The target is a bacterial Roadblock/LAMTOR2 domain-containing protein, and the sequence used here may represent only one domain of it. Its binding site spanned several helices and neighboring loops, mixing hydrophobic patches with charged side chains.

Target sequence: MLEGARLLDEQSVGTDLLFDQPFGMGNDTMAQKIEDILKEMGNEITGHIASTIVGMDALNIAAYSQQKIDIEMASAQMTLLIKLVETSVEKVMGSMTLEDDLLTTENTYMLLHVLPDKKHFMATIADRRTAVLGNMRLMSKIYSERIAKNMPH

Starting design, an 89-residue, three-helix minibinder: SENEGLTLEELVRKILREIMEEILGKLDKAVKDFAKEKDKEGREAIRRYIEYIFRSAVRVLKMFEFYDESLIRELFRLFRKFKEEEAKQ

Co-folded model of the target and the binder:
Amino acid sequence: MLEGARLLDEQSVGTDLLFDQPFGMGNDTMAQKIEDILKEMGNEITGHIASTIVGMDALNIAAYSQQKIDIEMASAQMTLLIKLVETSVEKVMGSMTLEDDLLTTENTYMLLHVLPDKKHFMATIADRRTAVLGNMRLMSKIYSERIAKNMPH
Amino acid sequence: SENEGLTLEELVRKILREIMEEILGKLDKAVKDFAKEKDKEGREAIRRYIEYIFRSAVRVLKMFEFYDESLIRELFRLFRKFKEEEAKQ
């Protein structure tokens, strides 16, 4: 039960990694290009708070945030969520492709848009009081296609 | 179909295993790429990618309390293999 947690701690003792610090992914030229595209999109979405490109493996490719958000936590949670939604859609509709998933809270829109490669999604958070949802969806679609052309292989 | 009959808990654990297996596949490939890369700048880029993948994997395991022994052992086996390749160069 807790043996796995203890095993993880024991294995980690032998590593040199500082898990509470970034390891230089922010200096990747490809990641910087994608971040710049996210910034352009943010300027087109009134009320933009944050956006990130996340793999279906929960790994962040790039992010642009105008507020303090734990992007890694949000990305991992949203990855689990979108995979559960994909499963539910498949169960109900058969082999249907999920395009996006919108979460609406008291103060925010959170839009998860699946990229054309079906291996990544873009998560965008915006202030519900000022954002125009139609524009947010349109910009997400347009920029997801641009970003897909810049994805690493 | 293959999700038919699963409880919610079983489905969530299946998804988390899928996420971890994808991460481990990328880590394995990155370690192999590191072993073959001769350019100093290229080796440094792959090294940073490996460390990022490894850190992210540990965070996923901790965040979801998904302490699967086989996944943990494989994760650290791959990271140690990377360290062995790093020491050769």

All structures and effects on binding were computational calls, based on how a structure prediction model judged the interface, and none was measured. Each mutant was made from, and compared with, the best design so far, called the parent. All mutations were in the binder.

## Mutant 1: V12F, R59N, F64M, F79Y

In the starting design, V12 lay against the target's L80 and L84, and R59 formed salt bridges with its D70 and E72. F64 rested on target A76, Q77 and L80, and F79 on target T15 and L17. When the four mutations were modeled, the complex was severely destabilized.

The mutant could not be placed reliably, so its contacts were unknown. Crowding at position 12 or lost charge pairing at 59 might have contributed, but no mutation could be singled out. The starting design remained the parent.

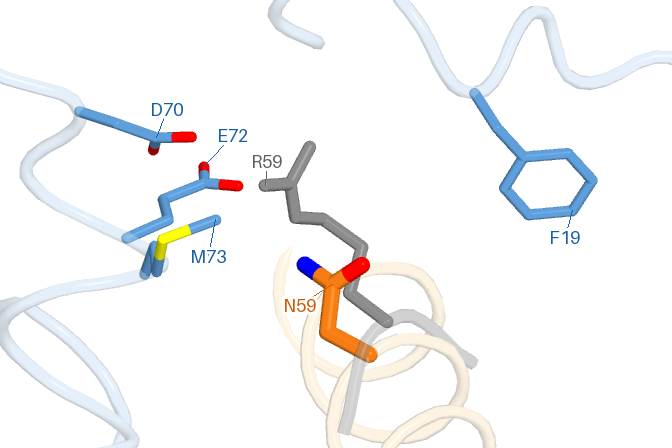
R59N, overlaid on the parent's pose near target F19, D70, E72 and M73, with the old side chain gray, the new one orange and target residues blue. In every panel, a dashed line is a polar contact in that particular model; a bond that most other predictions lack is treated as absent in the text.

## Mutant 2: E22M

E22, in the first helix, held its negative charge close to the target's D57. From what the model said, E22M likely enhanced binding.

The methionine nestled against target M56 and D57. It probably helped by relieving repulsion and offering a flexible nonpolar surface, although binder E51 and F76 each gave up some packing. E22M was carried forward.

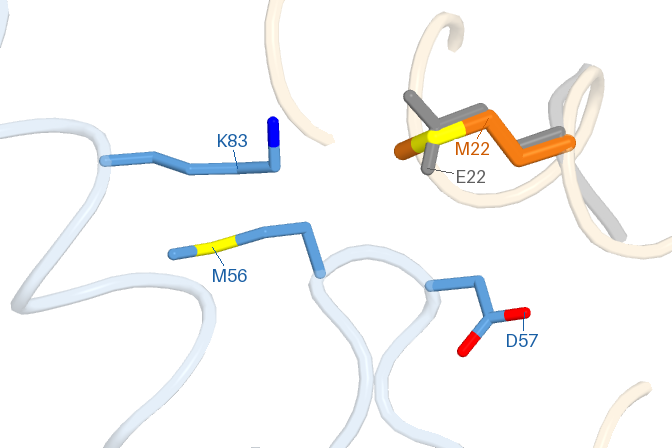
E22M beside target M56, D57 and K83.

## Mutant 3: K62L

K62, in the second helix, leaned on the target's L8. Checked in silico, K62L looked like a major downgrade.

The leucine found no lasting partner. Nearby packing shifted, with binder V58 leaving target F19 and binder F64 leaving target A76. Lysine's long stem may have reached L8 while keeping its charge in water, which a shorter, branched leucine could not do. The mutation was dropped.

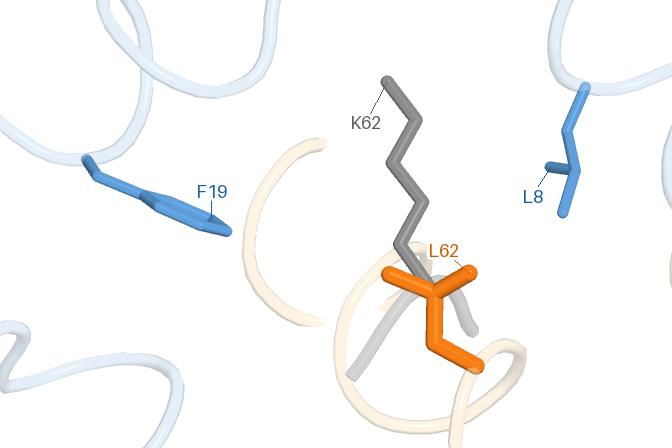
K62L with target L8 and F19.

## Mutant 4: R59Y

R59 paired with the target's acidic D70 and E72. The predicted outcome of R59Y was a loss of binding.

Tyrosine lay against target E72 and M73, but the salt bridges were gone. Aromatic packing was apparently a poor substitute for positive charge here, and arginine stayed.

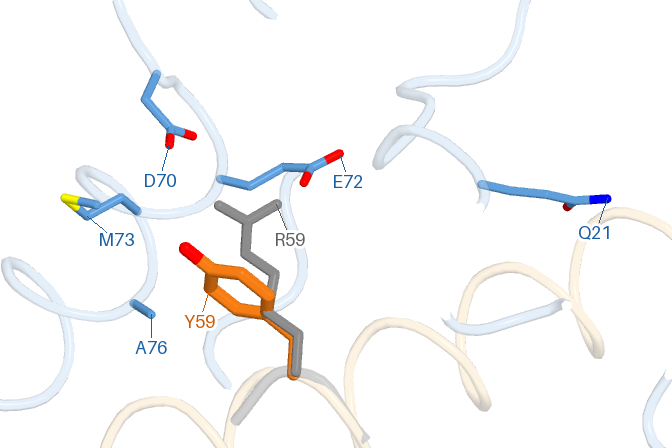
R59Y among target Q21, D70, E72, M73 and A76.

## Mutant 5: N3S

N3, in the N-terminal loop, touched the target's T87 and hydrogen-bonded through its backbone to target K91. Judged against the parent, N3S conferred no real change in predicted binding.

Serine kept neither interaction, suggesting that this peripheral contact contributed little. The parent was retained.

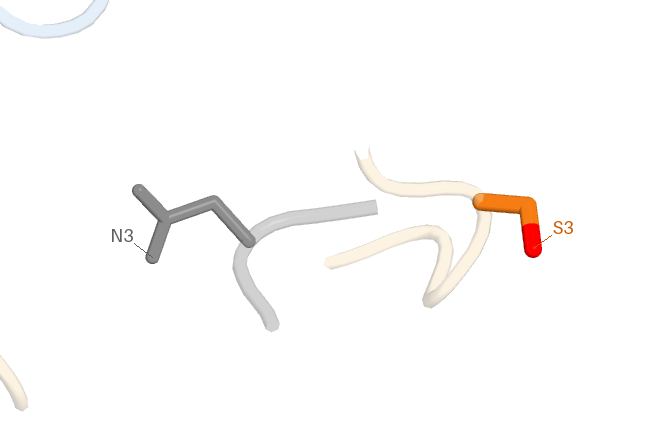
N3S, with the parent overlaid on the mutant's pose and no target residue close enough to draw.

## Mutant 6: V12Y, I19T, R55L, R80K

V12 sat against the target's L80 and L84, and I19 against its D57, T79 and K83. R55 only grazed target L18 in this parent, while R80 hydrogen-bonded to target Q11. When these mutations were modeled together, the complex was destabilized.

Y12 merely brushed target L80. T19 kept target D57 and hydrogen-bonded to target K83, but lost T79. L55 settled on target L17 and F19, and K80 had no regular partner. Poorer hydrophobic packing along the first helix was a plausible cause, though the effects could not be separated. None was kept.

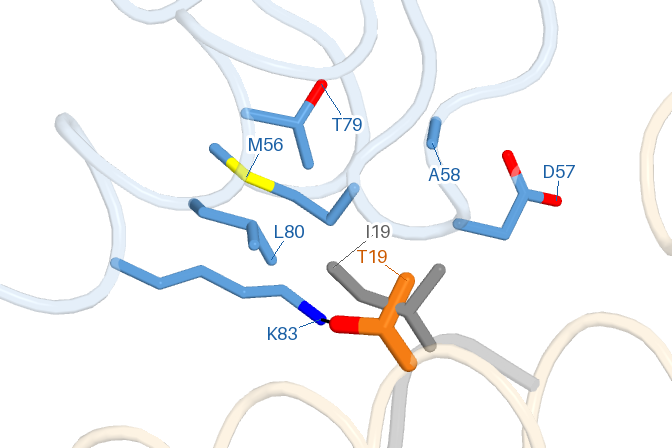
I19T surrounded by target M56, D57, A58, T79, L80 and K83.

## Mutant 7: V60I

V60, in the second helix, had no persistent contact with the target. According to the model, V60I likely strengthened binding.

Isoleucine just reached target A58 and A76. Binder R55 also gained a salt bridge to target E72, while binder V58 and R59 lost some packing. The extra carbon may have filled a small gap beside the alanines, although such light contact explained the gain only partly. V60I joined the parent.

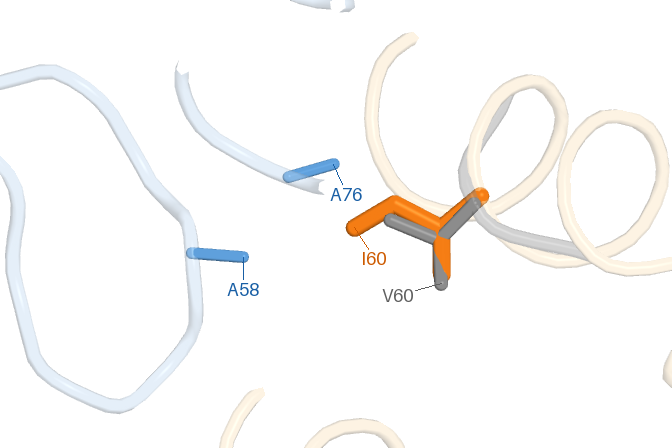
V60I near target A58 and A76.

## Mutant 8: E51L

E51 rested on the target's F19. Checked in silico, E51L looked like a wash.

Leucine met target L18 and F23 instead. Binder F54 moved from target L17 to L18, and binder R55 gained a hydrogen bond to the backbone of target Q21. This region seemed to accept alternative arrangements about equally well, and the parent was unchanged.

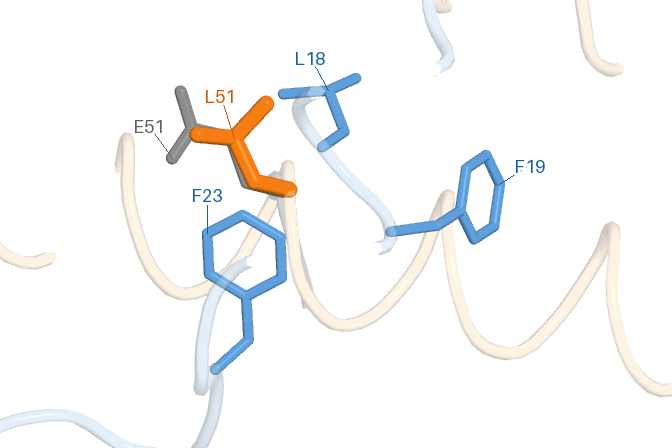
E51L with target L18, F19 and F23.

## Mutant 9: K83E

The binder's K83, in the third helix, did not consistently touch the target. The computed outcome of K83E was no real change in binding.

Glutamate also stayed clear, which probably explained why the charge reversal was tolerated. It was not adopted.

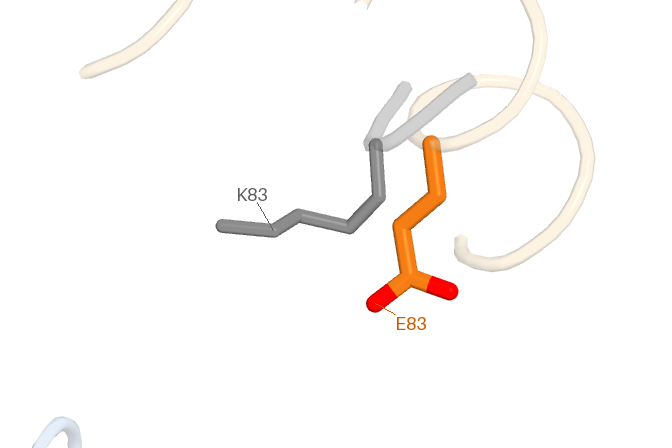
Binder K83E, with no target residue near enough to show.

## Mutant 10: F79Y

F79 lay against the target's T15. Relative to the parent, F79Y left predicted binding essentially unchanged.

Tyrosine lost that contact, which therefore seemed dispensable. The result also made F79Y an unlikely sole cause of mutant 1's collapse, although the parents differed. Phenylalanine was retained.

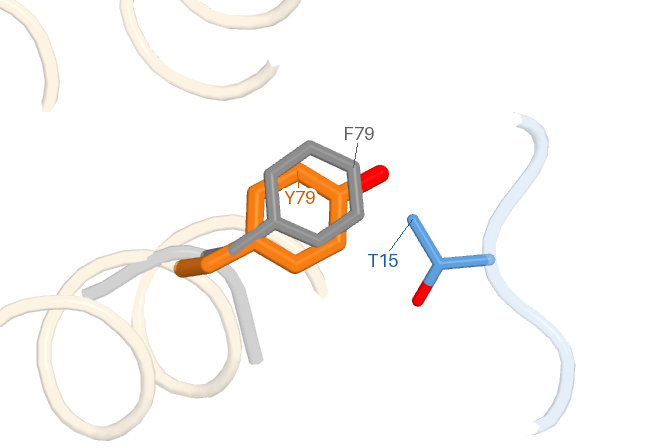
F79Y and target T15.

## Mutant 11: I15M, I19L, Y52E, I60P

I15 contacted the target's L80, K83 and L84, and I19 its D57, T79 and K83. Y52 lay against target F23 and L59 and hydrogen-bonded to the backbone of target N60, while I60 skimmed target A58 and A76. When this set was modeled, the complex was strongly destabilized.

No dependable binding arrangement emerged. Proline could have disrupted the second helix, and glutamate replaced a well-engaged ring with a charge near an acidic region. Both explanations were untested, and all four mutations were discarded.

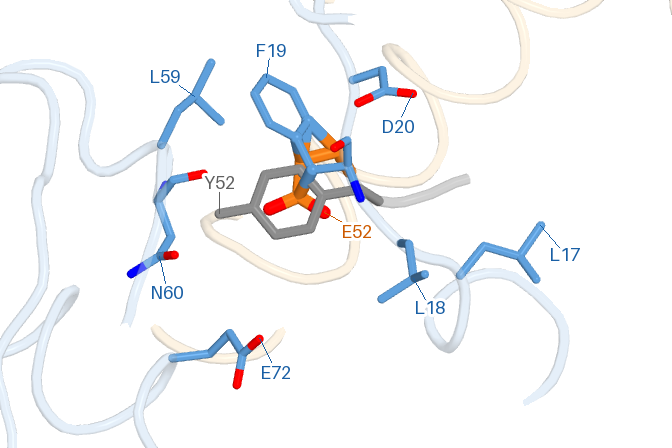
Y52E near target L17, L18, F19, D20, L59, N60 and E72.

## Mutant 12: I23Q, E51L, L61F, S70G

I23 rested on the target's D57 and L59, and E51 on its F19. L61 only brushed target L8, and S70 had no regular target partner. From what the model said, the combination likely enhanced binding.

Q23 preserved its predecessor's packing and added a hydrogen bond to the backbone of target D57. F61 sat more fully on target L8, L51 met target L18, and G70 remained uninvolved. Binder R55 again bonded to the backbone of target Q21. Because E51L alone had been neutral, the Q23 hydrogen bond and the larger ring at 61 were plausible contributors, but neither was isolated here. All four mutations were carried forward.

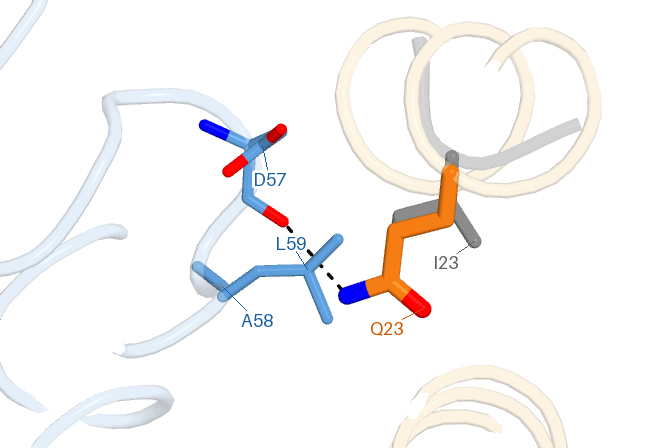
I23Q alongside target D57, A58 and L59.

## Mutant 13: Q23A

Q23 touched the target's D57 and L59 and hydrogen-bonded to the D57 backbone. Checked in silico, Q23A looked like a downgrade.

Alanine retained only the contact with target L59, and binder I60 slipped off target A76. Glutamine's reach and amide group thus appeared useful against this loop, so Q23 stayed.

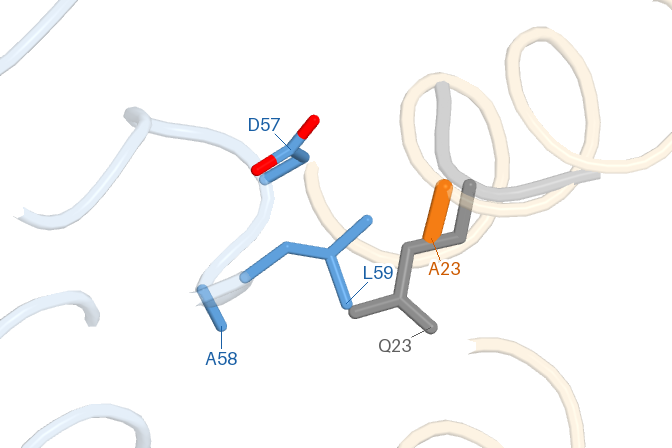
Q23A next to target D57, A58 and L59.

## Mutant 14: Q23K, Y49R, F54Y, V58I

Q23 engaged the target's D57 and L59, Y49 covered its G26, F54 lay on its T15 and L18, and V58 met its F19. The predicted outcome of the four mutations was weaker binding.

K23 kept the backbone hydrogen bond but lost the packing, and R49 made no lasting contact. Y54 held its partners and added a hydrogen bond to target T15, while I58 stayed on target F19. Lost packing at 23 and 49 may have outweighed the new bond. The parent stood.

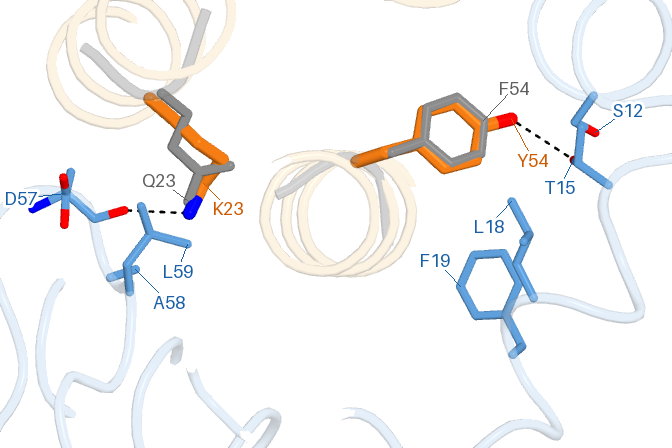
F54Y and Q23K with target S12, T15, L18, F19, D57, A58 and L59.

## Mutant 15: R48K, I60M, F64M, E69D

R48 formed a salt bridge with the target's D28. I60 touched target A76, F64 spanned target A76, Q77 and L80, and E69 lay on target L7, near the like-charged target E3. Judged against the parent, these mutations conferred diminished binding in the prediction.

K48 lost the salt bridge. M60 reached target A58 and A76, but M64 left A76. D69 traded its L7 contact for a hydrogen bond to the backbone of target G4, and binder Y52 lost some interactions. Even fairly conservative swaps apparently loosened the fit, though no single one could be blamed. None was retained.

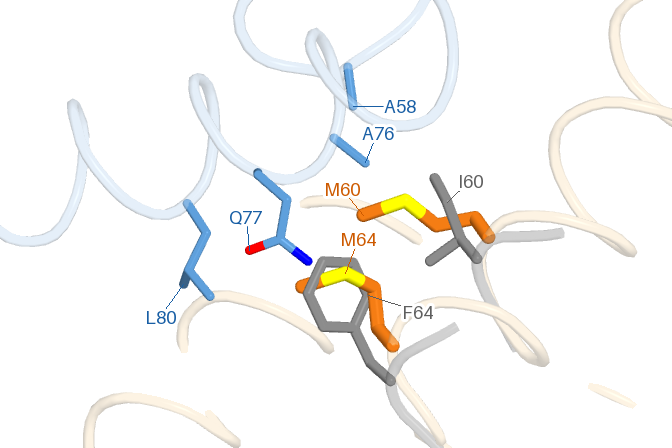
F64M and I60M with target A58, A76, Q77 and L80.

## The final design

Mutant 12 was the best overall, carrying E22M, I23Q, E51L, V60I, L61F and S70G. Its interface was modeled with confidence, and its predicted binding was far better than that of the starting design.

Final sequence: SENEGLTLEELVRKILREIMEMQLGKLDKAVKDFAKEKDKEGREAIRRYILYIFRSAVRIFKMFEFYDEGLIRELFRLFRKFKEEEAKQ

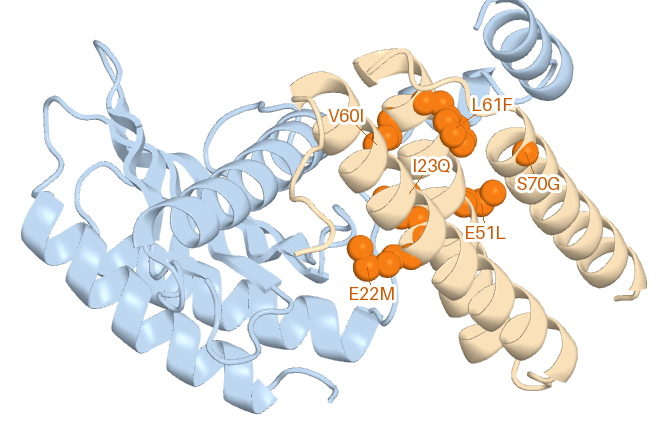
The final complex, with the target pale blue, the binder pale orange and side chains that differ from the start shown as orange spheres.

## What the target wanted

The predictions favored a broad hydrophobic interface. Binder L11, V12, I15 and I19 lined the target helix running from T79 to T87, with I60, M63 and F64 around target A76. Binder F61, Y67, I72 and F76 gathered around target L8, while Y52 lay against target F23 and L59 and bonded to N60. Most of these positions were never changed alone, so their importance was inferred largely from contacts.

Single mutations gave firmer guidance. The predictions favored methionine over an acid at 22 and glutamine over alanine at 23, both beside target D57. They also favored isoleucine over valine at 60, arginine at 59 facing target D70 and E72, and lysine over leucine at 62. Binder K26, R48 and R55 supplied further positive charges opposite target D57, D28 and E72. Positions 3, 51, 79 and 83 tolerated the substitutions tried.

The changes to avoid, by these predictions, were negative charge beside target D57, loss of the charge at 59, and shorter side chains at 23 or 62. Aromatics at 12, and glutamate at 52 or proline at 60, were also suspect, though they appeared only in combinations.